User: The target is a bacterial DUF2007 domain-containing protein, and the binder is a nanobody.

Target sequence: MNWVTVHKANGVTAAEILKNMLESFGIPARVSYEAAGKIYGLTMDGMGVAALLVPENRAQEAQDILAEHFTVEA

Starting nanobody: QVQLVESGGGLVQAGGSLRLSCTASGRTSGIFIMAWFRQAPGKERDRVSAILIRSGKTWYHDSVKGRFTISRDNAKNTVYLQMNSLKPEDTAVYYCAAYVRSPSDPYAFTIYWGQGTQVTVSS

How does this design sit?

Reply: All structures and binding effects here are inferred by computation, not observed. Residues are numbered sequentially along each chain, with no antibody scheme.

The nanobody covers a mainly helical surface. Its CDR3 residues Tyr99, Tyr107 and Phe109 lie along a largely hydrophobic stretch from target Ala14 to Phe25, while CDR1 Phe32 reaches target Met21, Glu68 and His69. CDR2 faces the target's acidic Glu61, Asp64 and Glu68, and framework Arg47 meets target Phe25. This design is the first template, meaning the best so far, on which each mutant is built.

User: What happens with phenylalanine 32 to serine, tyrosine 99 to methionine and arginine 101 to tyrosine?

Reply: The calculation strongly disfavors this mutant. In the template, Phe32 rests on target Met21, Glu68 and His69, Tyr99 hydrogen-bonds to target Ser24, and CDR3 Arg101 bonds to the target backbone at Glu68 and His69. The mutant has no reliable pose, and the blame cannot be divided among its mutations.

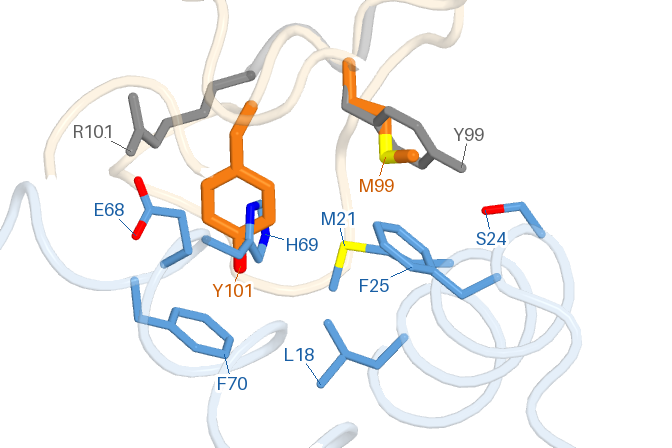
Arginine 101 to tyrosine and tyrosine 99 to methionine, overlaid on the template pose near target Ser24, Phe25 and His69, with old side chains gray, new ones orange and target residues blue. Only one of the repeated predictions is pictured each time, with dashes for its possible hydrogen bonds; only those that persist from model to model count as bonds in the text.

User: And phenylalanine 32 to tyrosine, tyrosine 99 to glutamine and tyrosine 107 to arginine?

Reply: That combination is disfavored, and its placement is uncertain. Tyr107 normally lies against target Ala14, Ile17, Leu18 and Phe70, a greasy patch that probably suits arginine poorly. Glutamine also removes the ring beside target Phe25, so the cause is unresolved.

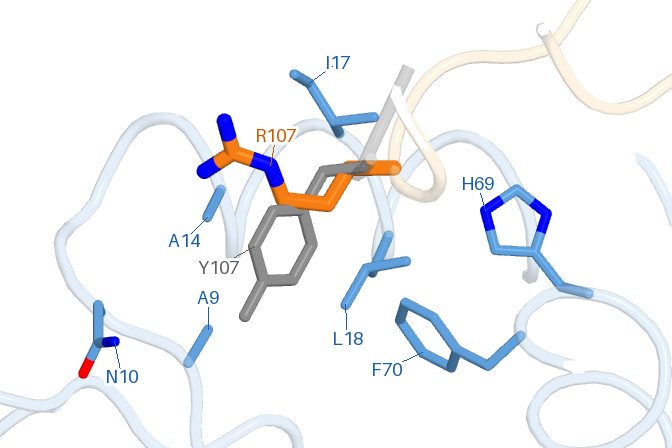
Tyrosine 107 to arginine near target Ala14, Ile17, Leu18 and Phe70.

User: What about lysine 57 to phenylalanine, in CDR2?

Reply: It is strongly disfavored. Lys57 forms a salt bridge with target Asp64, which a neutral ring cannot reproduce. No dependable pose emerges, but losing that charge pair is a plausible explanation.

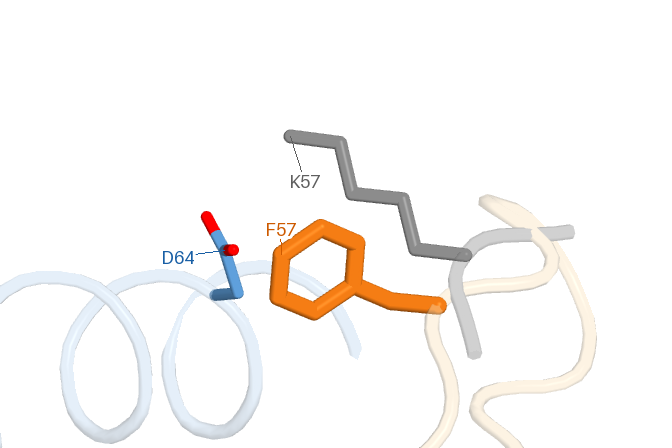
Lysine 57 to phenylalanine beside target Asp64.

User: How does leucine 52 to aspartate fare?

Reply: The calculation strongly disfavors it. Leu52, in CDR2, nestles against target Asp64, Ile65 and Glu68. The mutant cannot be placed with confidence, but aspartate would presumably give up hydrophobic contact and bring negative charge between acidic neighbors.

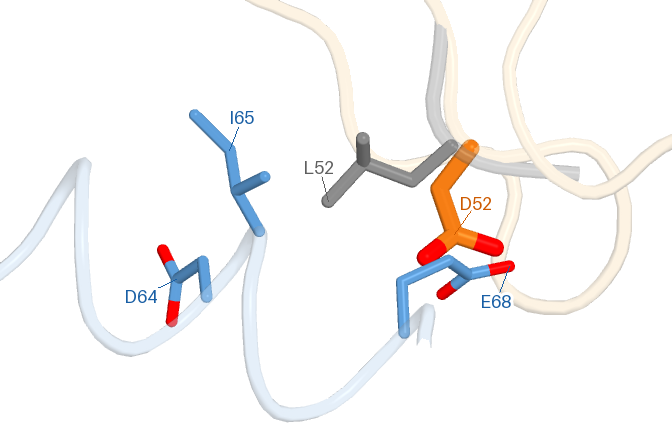
Leucine 52 to aspartate, overlaid on the template pose by target Asp64, Ile65 and Glu68.

User: Take phenylalanine 32 to tyrosine, serine 55 to aspartate and phenylalanine 109 to serine.

Reply: This mutant is disfavored, with no trustworthy pose. CDR2 Ser55 hydrogen-bonds to target Glu68, which could repel an aspartate, and serine is too small to cover target Ile17 and Met21 as Phe109 does. The tyrosine's own effect cannot be separated out.

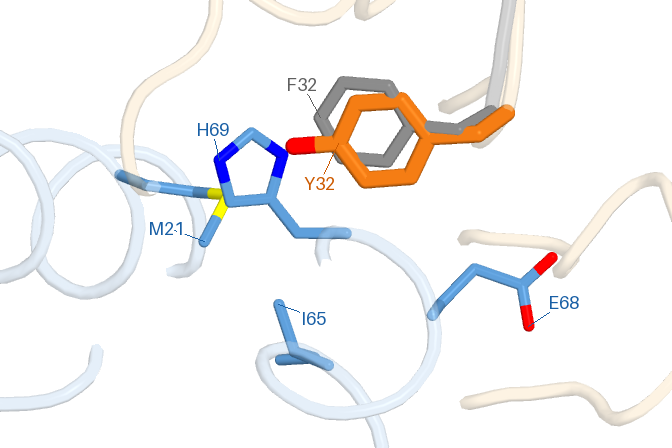
Phenylalanine 32 to tyrosine, overlaid on the template pose near target Met21, Glu68 and His69.

User: What of isoleucine 33 to asparagine, leucine 52 to lysine and aspartate 105 to valine?

Reply: Together they are strongly disfavored. CDR1 Ile33 touches target Phe25, while CDR3 Asp105 has no lasting partner. Lysine might seem suited to the acids around position 52, yet may replace leucine poorly against target Ile65. With several mutations and an unresolved pose, that remains a guess.

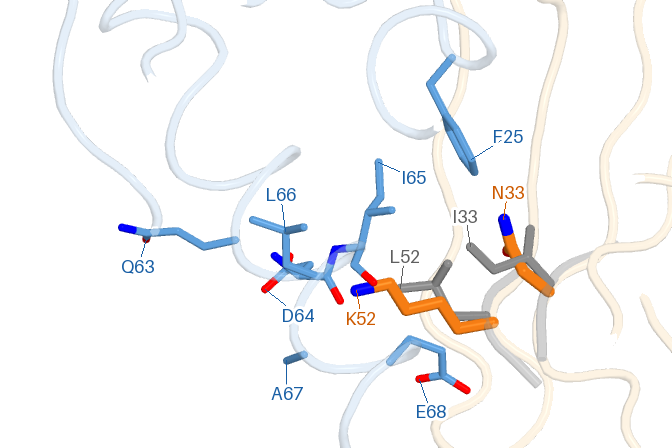
Leucine 52 to lysine and isoleucine 33 to asparagine, overlaid on the template pose near target Phe25, Asp64, Ile65 and Glu68.

User: Within CDR3, what about proline 106 to methionine, alanine 108 to glycine and phenylalanine 109 to tyrosine?

Reply: The calculation favors this mutant, which becomes the template. Tyr109 keeps the ring on target Ile17 and Met21 and adds a hydrogen bond to that methionine's backbone. Met106 only grazes target His69 and Phe70, losing proline's backbone bond to His69, and position 108 stays peripheral. Elsewhere, Phe32 gains contact with target Val72, while Trp59 loses its hydrogen bond to target Glu61. The new hydroxyl may help, but it is not tested alone.

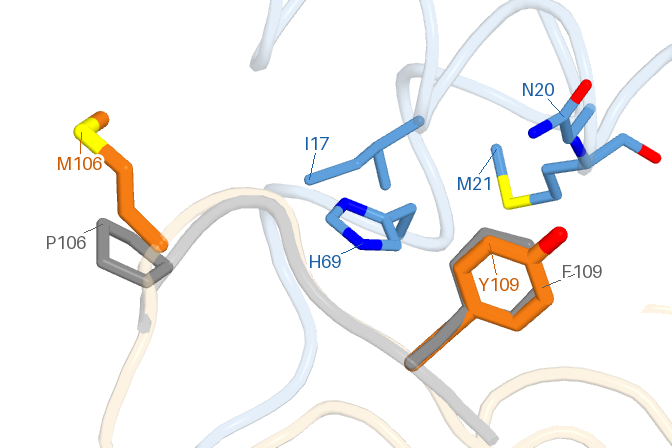
Phenylalanine 109 to tyrosine and proline 106 to methionine near target Ile17, Met21 and His69.

User: And tryptophan 59 to serine, in CDR2?

Reply: This is favored and carried into the template. Trp59 lies against target Glu61, Asp64 and Ile65, whereas Ser59 merely brushes Glu61. Reduced contact does not itself explain the gain; perhaps a small polar residue suits this acidic edge better than a bulky ring.

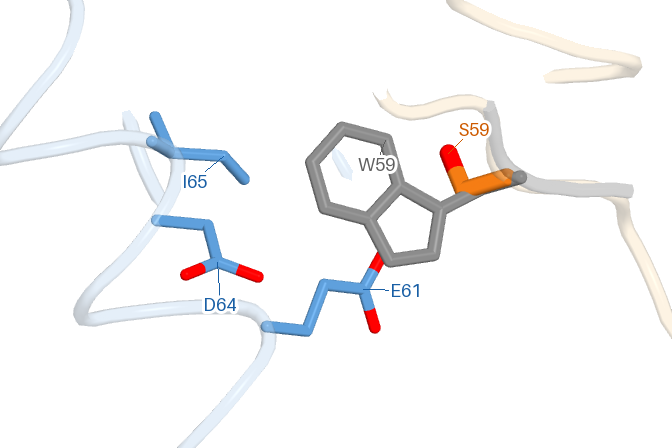
Tryptophan 59 to serine by target Glu61, Asp64 and Ile65.

User: Consider arginine 54 to serine, tyrosine 107 to phenylalanine and tyrosine 109 to phenylalanine.

Reply: The calculation disfavors them. Ser54, in CDR2, preserves arginine's contacts with target Glu68 and Thr71. Phe107, however, loses the hydrogen bond to target Asn10's backbone and the packing on target Ala9 and Leu18, while Phe109 loses the bond to target Met21. The missing hydroxyls are the likeliest cause.

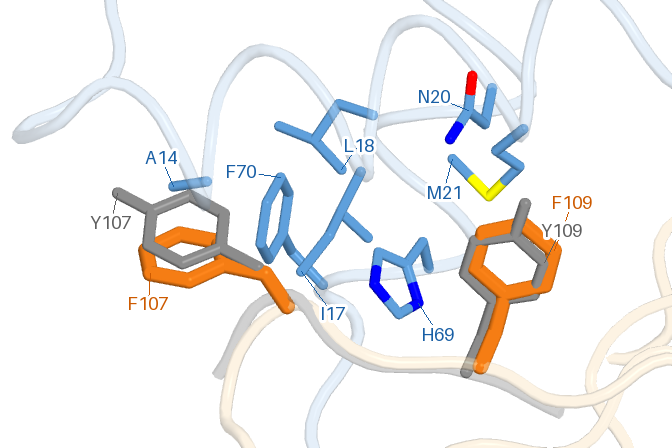
Tyrosines 107 and 109 to phenylalanine near target Ala14, Leu18, Met21 and Phe70.

User: What does glycine 108 to serine do?

Reply: The calculation is indifferent, so Gly108 stays. Either residue only skims target Ile17 and His69. Neighboring Tyr107 picks up contact with target Ile17, without evident benefit.

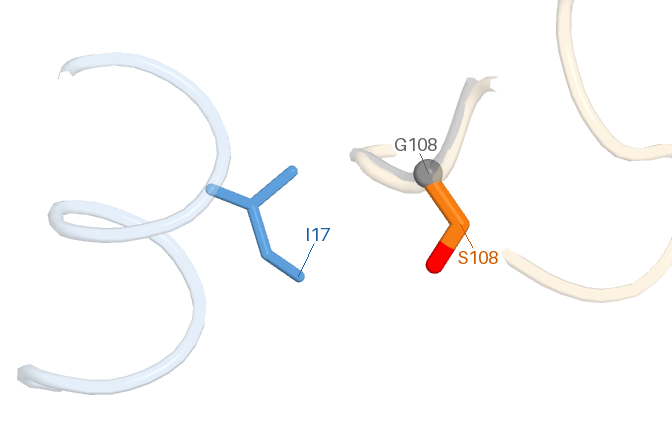
Glycine 108 to serine beside target Ile17.

User: And glycine 30 to arginine, tyrosine 107 to aspartate and tyrosine 109 to phenylalanine?

Reply: This set is disfavored. Asp107 keeps its backbone bond to target His69 and still touches target Ala14, but no longer covers target Leu18 and Phe70, probably a costly loss. Phe109 again lacks the hydroxyl bond. In CDR1, Arg30 finds no steady partner where glycine grazes target Val72 and Glu73.

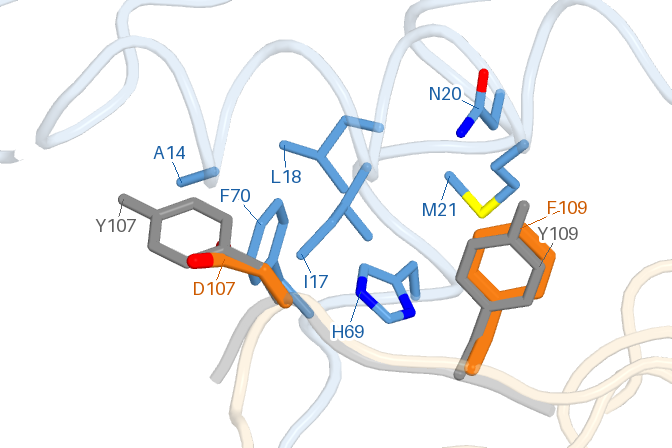
Tyrosine 107 to aspartate and tyrosine 109 to phenylalanine near target Ala14, Leu18, Met21 and Phe70.

User: How about tyrosine 107 to alanine, glycine 108 to histidine and tyrosine 109 to lysine?

Reply: The calculation strongly disfavors this mutant. The pose shifts, and none of these positions holds contact with the target. Removing both rings plausibly frees CDR3 from the hydrophobic surface around target Ile17, Leu18 and Met21.

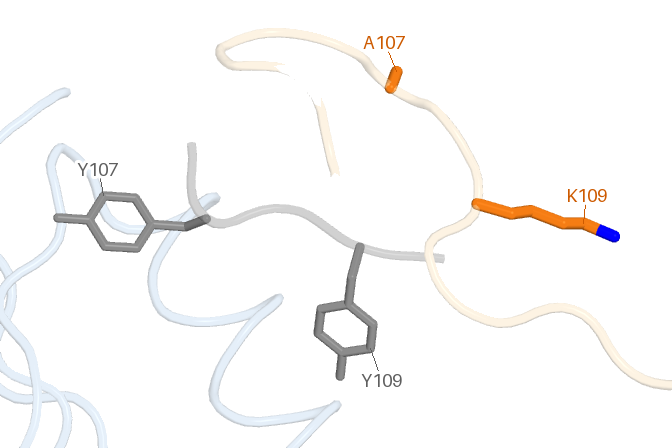
Tyrosine 107 to alanine and tyrosine 109 to lysine, with the template overlaid on the mutant's pose.

User: What about serine 55 to proline?

Reply: It is strongly disfavored. Ser55 hydrogen-bonds to target Glu68 through both backbone and side chain, while Pro55 hardly reaches it. Proline has neither an amide hydrogen nor a hydroxyl to donate, which probably explains the result, although it may also strain the loop.

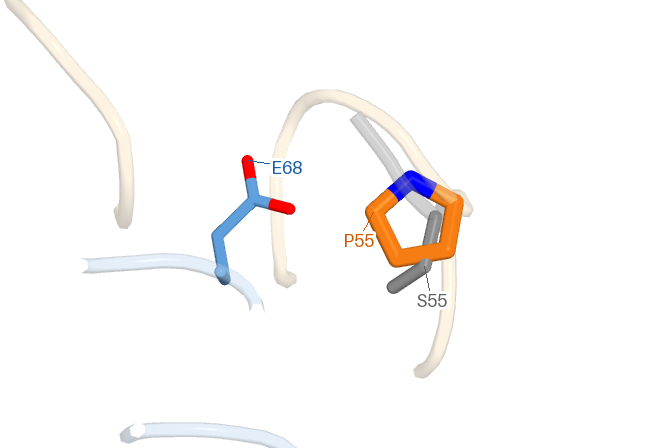
Serine 55 to proline beside target Glu68.

User: And serine 29 to leucine, in CDR1?

Reply: The calculation has no real preference, and the template stands. Ser29 lightly touches target Val72 and Glu73, whereas leucine settles against target Ala74. Extra contact at this end of the target chain seems to add little.

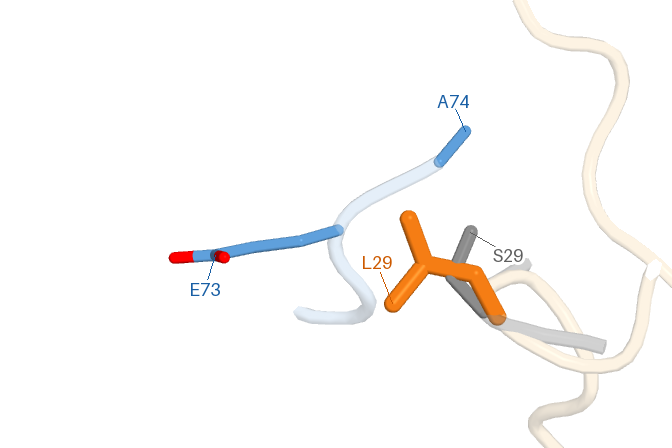
Serine 29 to leucine near target Glu73 and Ala74.

User: What happens with phenylalanine 32 to tyrosine, isoleucine 33 to glycine and tyrosine 99 to phenylalanine?

Reply: This mutant is favored and becomes the template. Tyr32 retains the old ring's contacts, reaches target Phe25 and hydrogen-bonds to target His69. Gly33 gives up packing on target Phe25 and Ile65, possibly making room for the tyrosine. Phe99 loses the hydrogen bond to target Ser24 but lies against it and Phe25. Met106 and Tyr109 also gain bonds, to target His69 and Asn20 respectively. Credit belongs to the combination, since Tyr32 also appears in disfavored mutants.

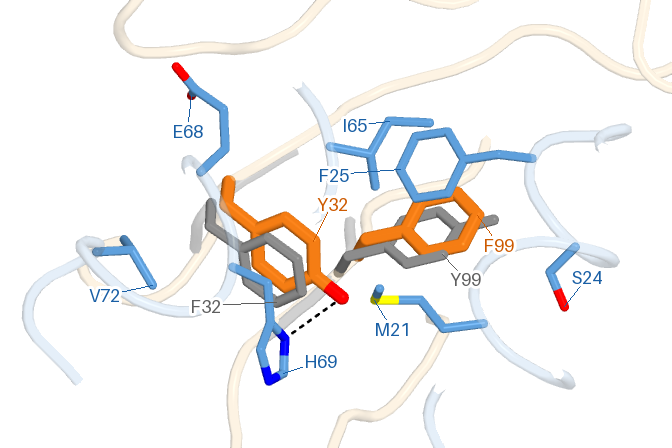
Phenylalanine 32 to tyrosine and tyrosine 99 to phenylalanine near target Met21, Ser24, Phe25 and His69.

User: What does tyrosine 109 to lysine do by itself?

Reply: The calculation strongly disfavors it. Tyr109 covers target Ile17 and Met21 and bonds to the target backbone at Asn20 and Met21; lysine sustains none of this. Tyr32 and Met106 also lose their bonds to target His69, suggesting that the ring steadies the wider interface.

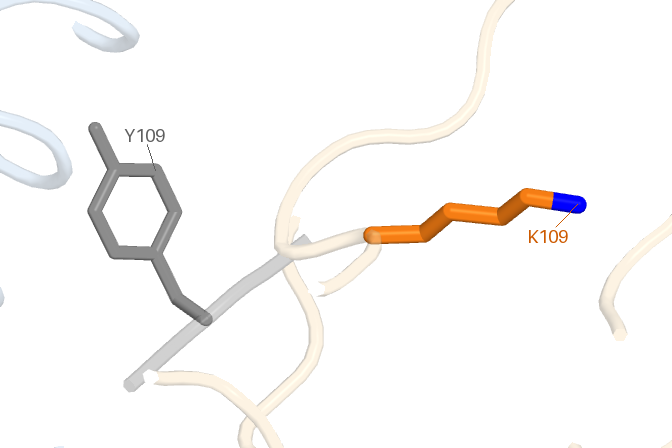
Tyrosine 109 to lysine, with the template overlaid on the mutant's pose.

User: And arginine 101 to leucine?

Reply: That is strongly disfavored. Arg101 hydrogen-bonds to the target backbone at His69 and Phe70 and leans on target His69 and Val72. Leucine keeps only the packing on His69. Arginine's reach and its ability to donate bonds to backbone carbonyls appear to matter here.

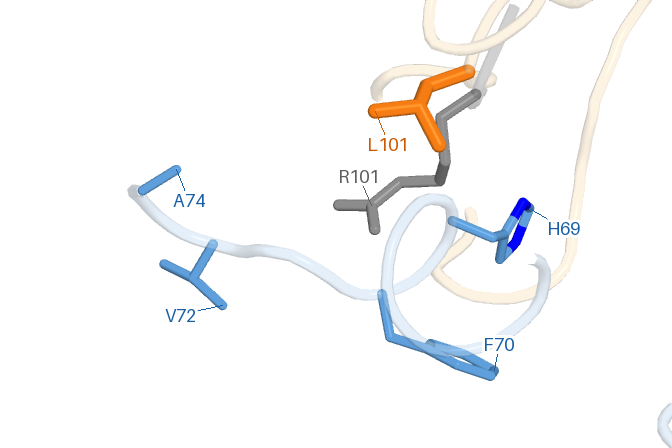
Arginine 101 to leucine near target His69, Phe70 and Val72.

User: Consider serine 29 to leucine, phenylalanine 99 to leucine and tyrosine 109 to arginine.

Reply: The calculation strongly disfavors the set and yields no convincing pose. Leu29 is neutral alone on an earlier template, so suspicion falls on the lost rings over target Phe25 and Met21. Arg109 may well share lysine's difficulty on that nonpolar surface.

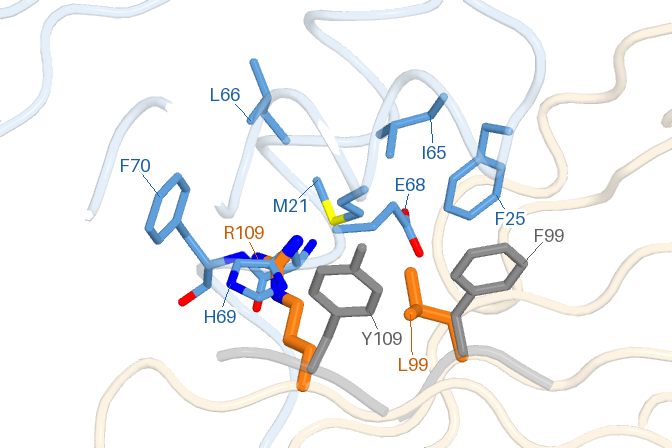
Tyrosine 109 to arginine and phenylalanine 99 to leucine, overlaid on the template pose near target Met21 and Phe25.

User: What about serine 102 to valine, in CDR3?

Reply: It is neither favored nor disfavored, leaving the template unchanged. Ser102 scarcely meets target Ala74, and valine makes no stable contact, although Arg101 now touches that alanine. The position seems peripheral.

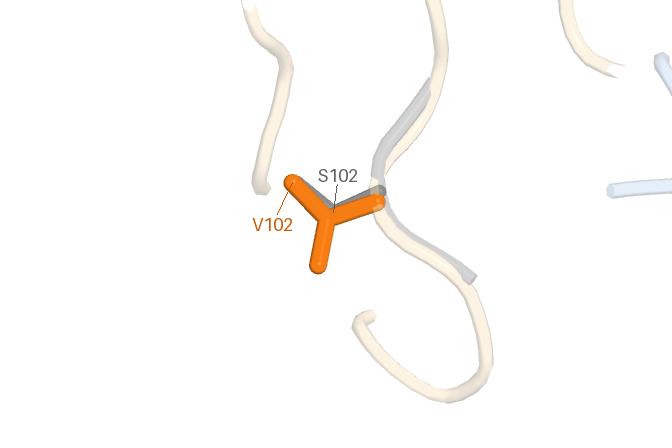
Serine 102 to valine in the nanobody.

User: Which design comes out best overall?

Reply: The template carrying Tyr32, Gly33, Ser59, Phe99, Met106, Gly108 and Tyr109. The calculation strongly favors it over the start, and its interface is confidently predicted.

Final nanobody: QVQLVESGGGLVQAGGSLRLSCTASGRTSGIYGMAWFRQAPGKERDRVSAILIRSGKTSYHDSVKGRFTISRDNAKNTVYLQMNSLKPEDTAVYYCAAFVRSPSDMYGYTIYWGQGTQVTVSS

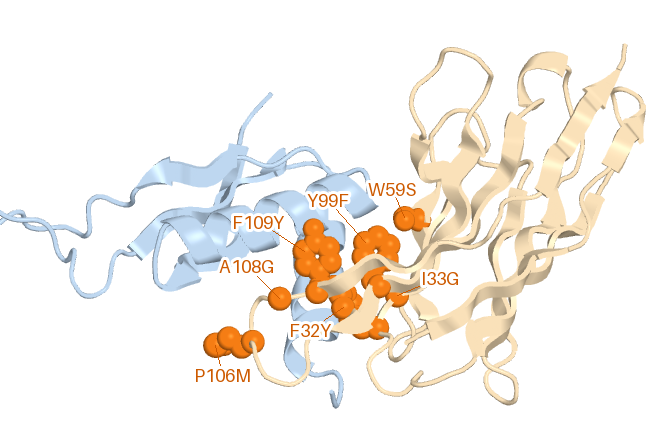
The final complex, with the target pale blue, the nanobody pale orange and side chains that differ from the start as orange spheres.

User: So what does this target want from a binder?

Reply: The predictions favor aromatic cover for its hydrophobic face: binder Tyr107 on target Ala14, Leu18 and Phe70, Tyr109 on target Ile17 and Met21, and Tyr32 and Phe99 around target Phe25. The hydroxyls of Tyr32 and Tyr109 add hydrogen bonds, and binder Arg101 holds the target backbone at His69 and Phe70.

Along the acidic helix, they favor hydrophobic Leu52 against target Ile65, hydrogen-bond donor Ser55 at target Glu68, positive Lys57 at target Asp64, and small Ser59, which in the final model bonds to target Glu61. Binder positions 29, 102 and 108 tolerate the single mutations tried, without gain.

The predictions argue against charge at binder positions 52 and 109, proline at 55, hydrophobic replacements for Lys57 or Arg101, bulky tryptophan at 59, and stripping the aromatic rings from CDR3.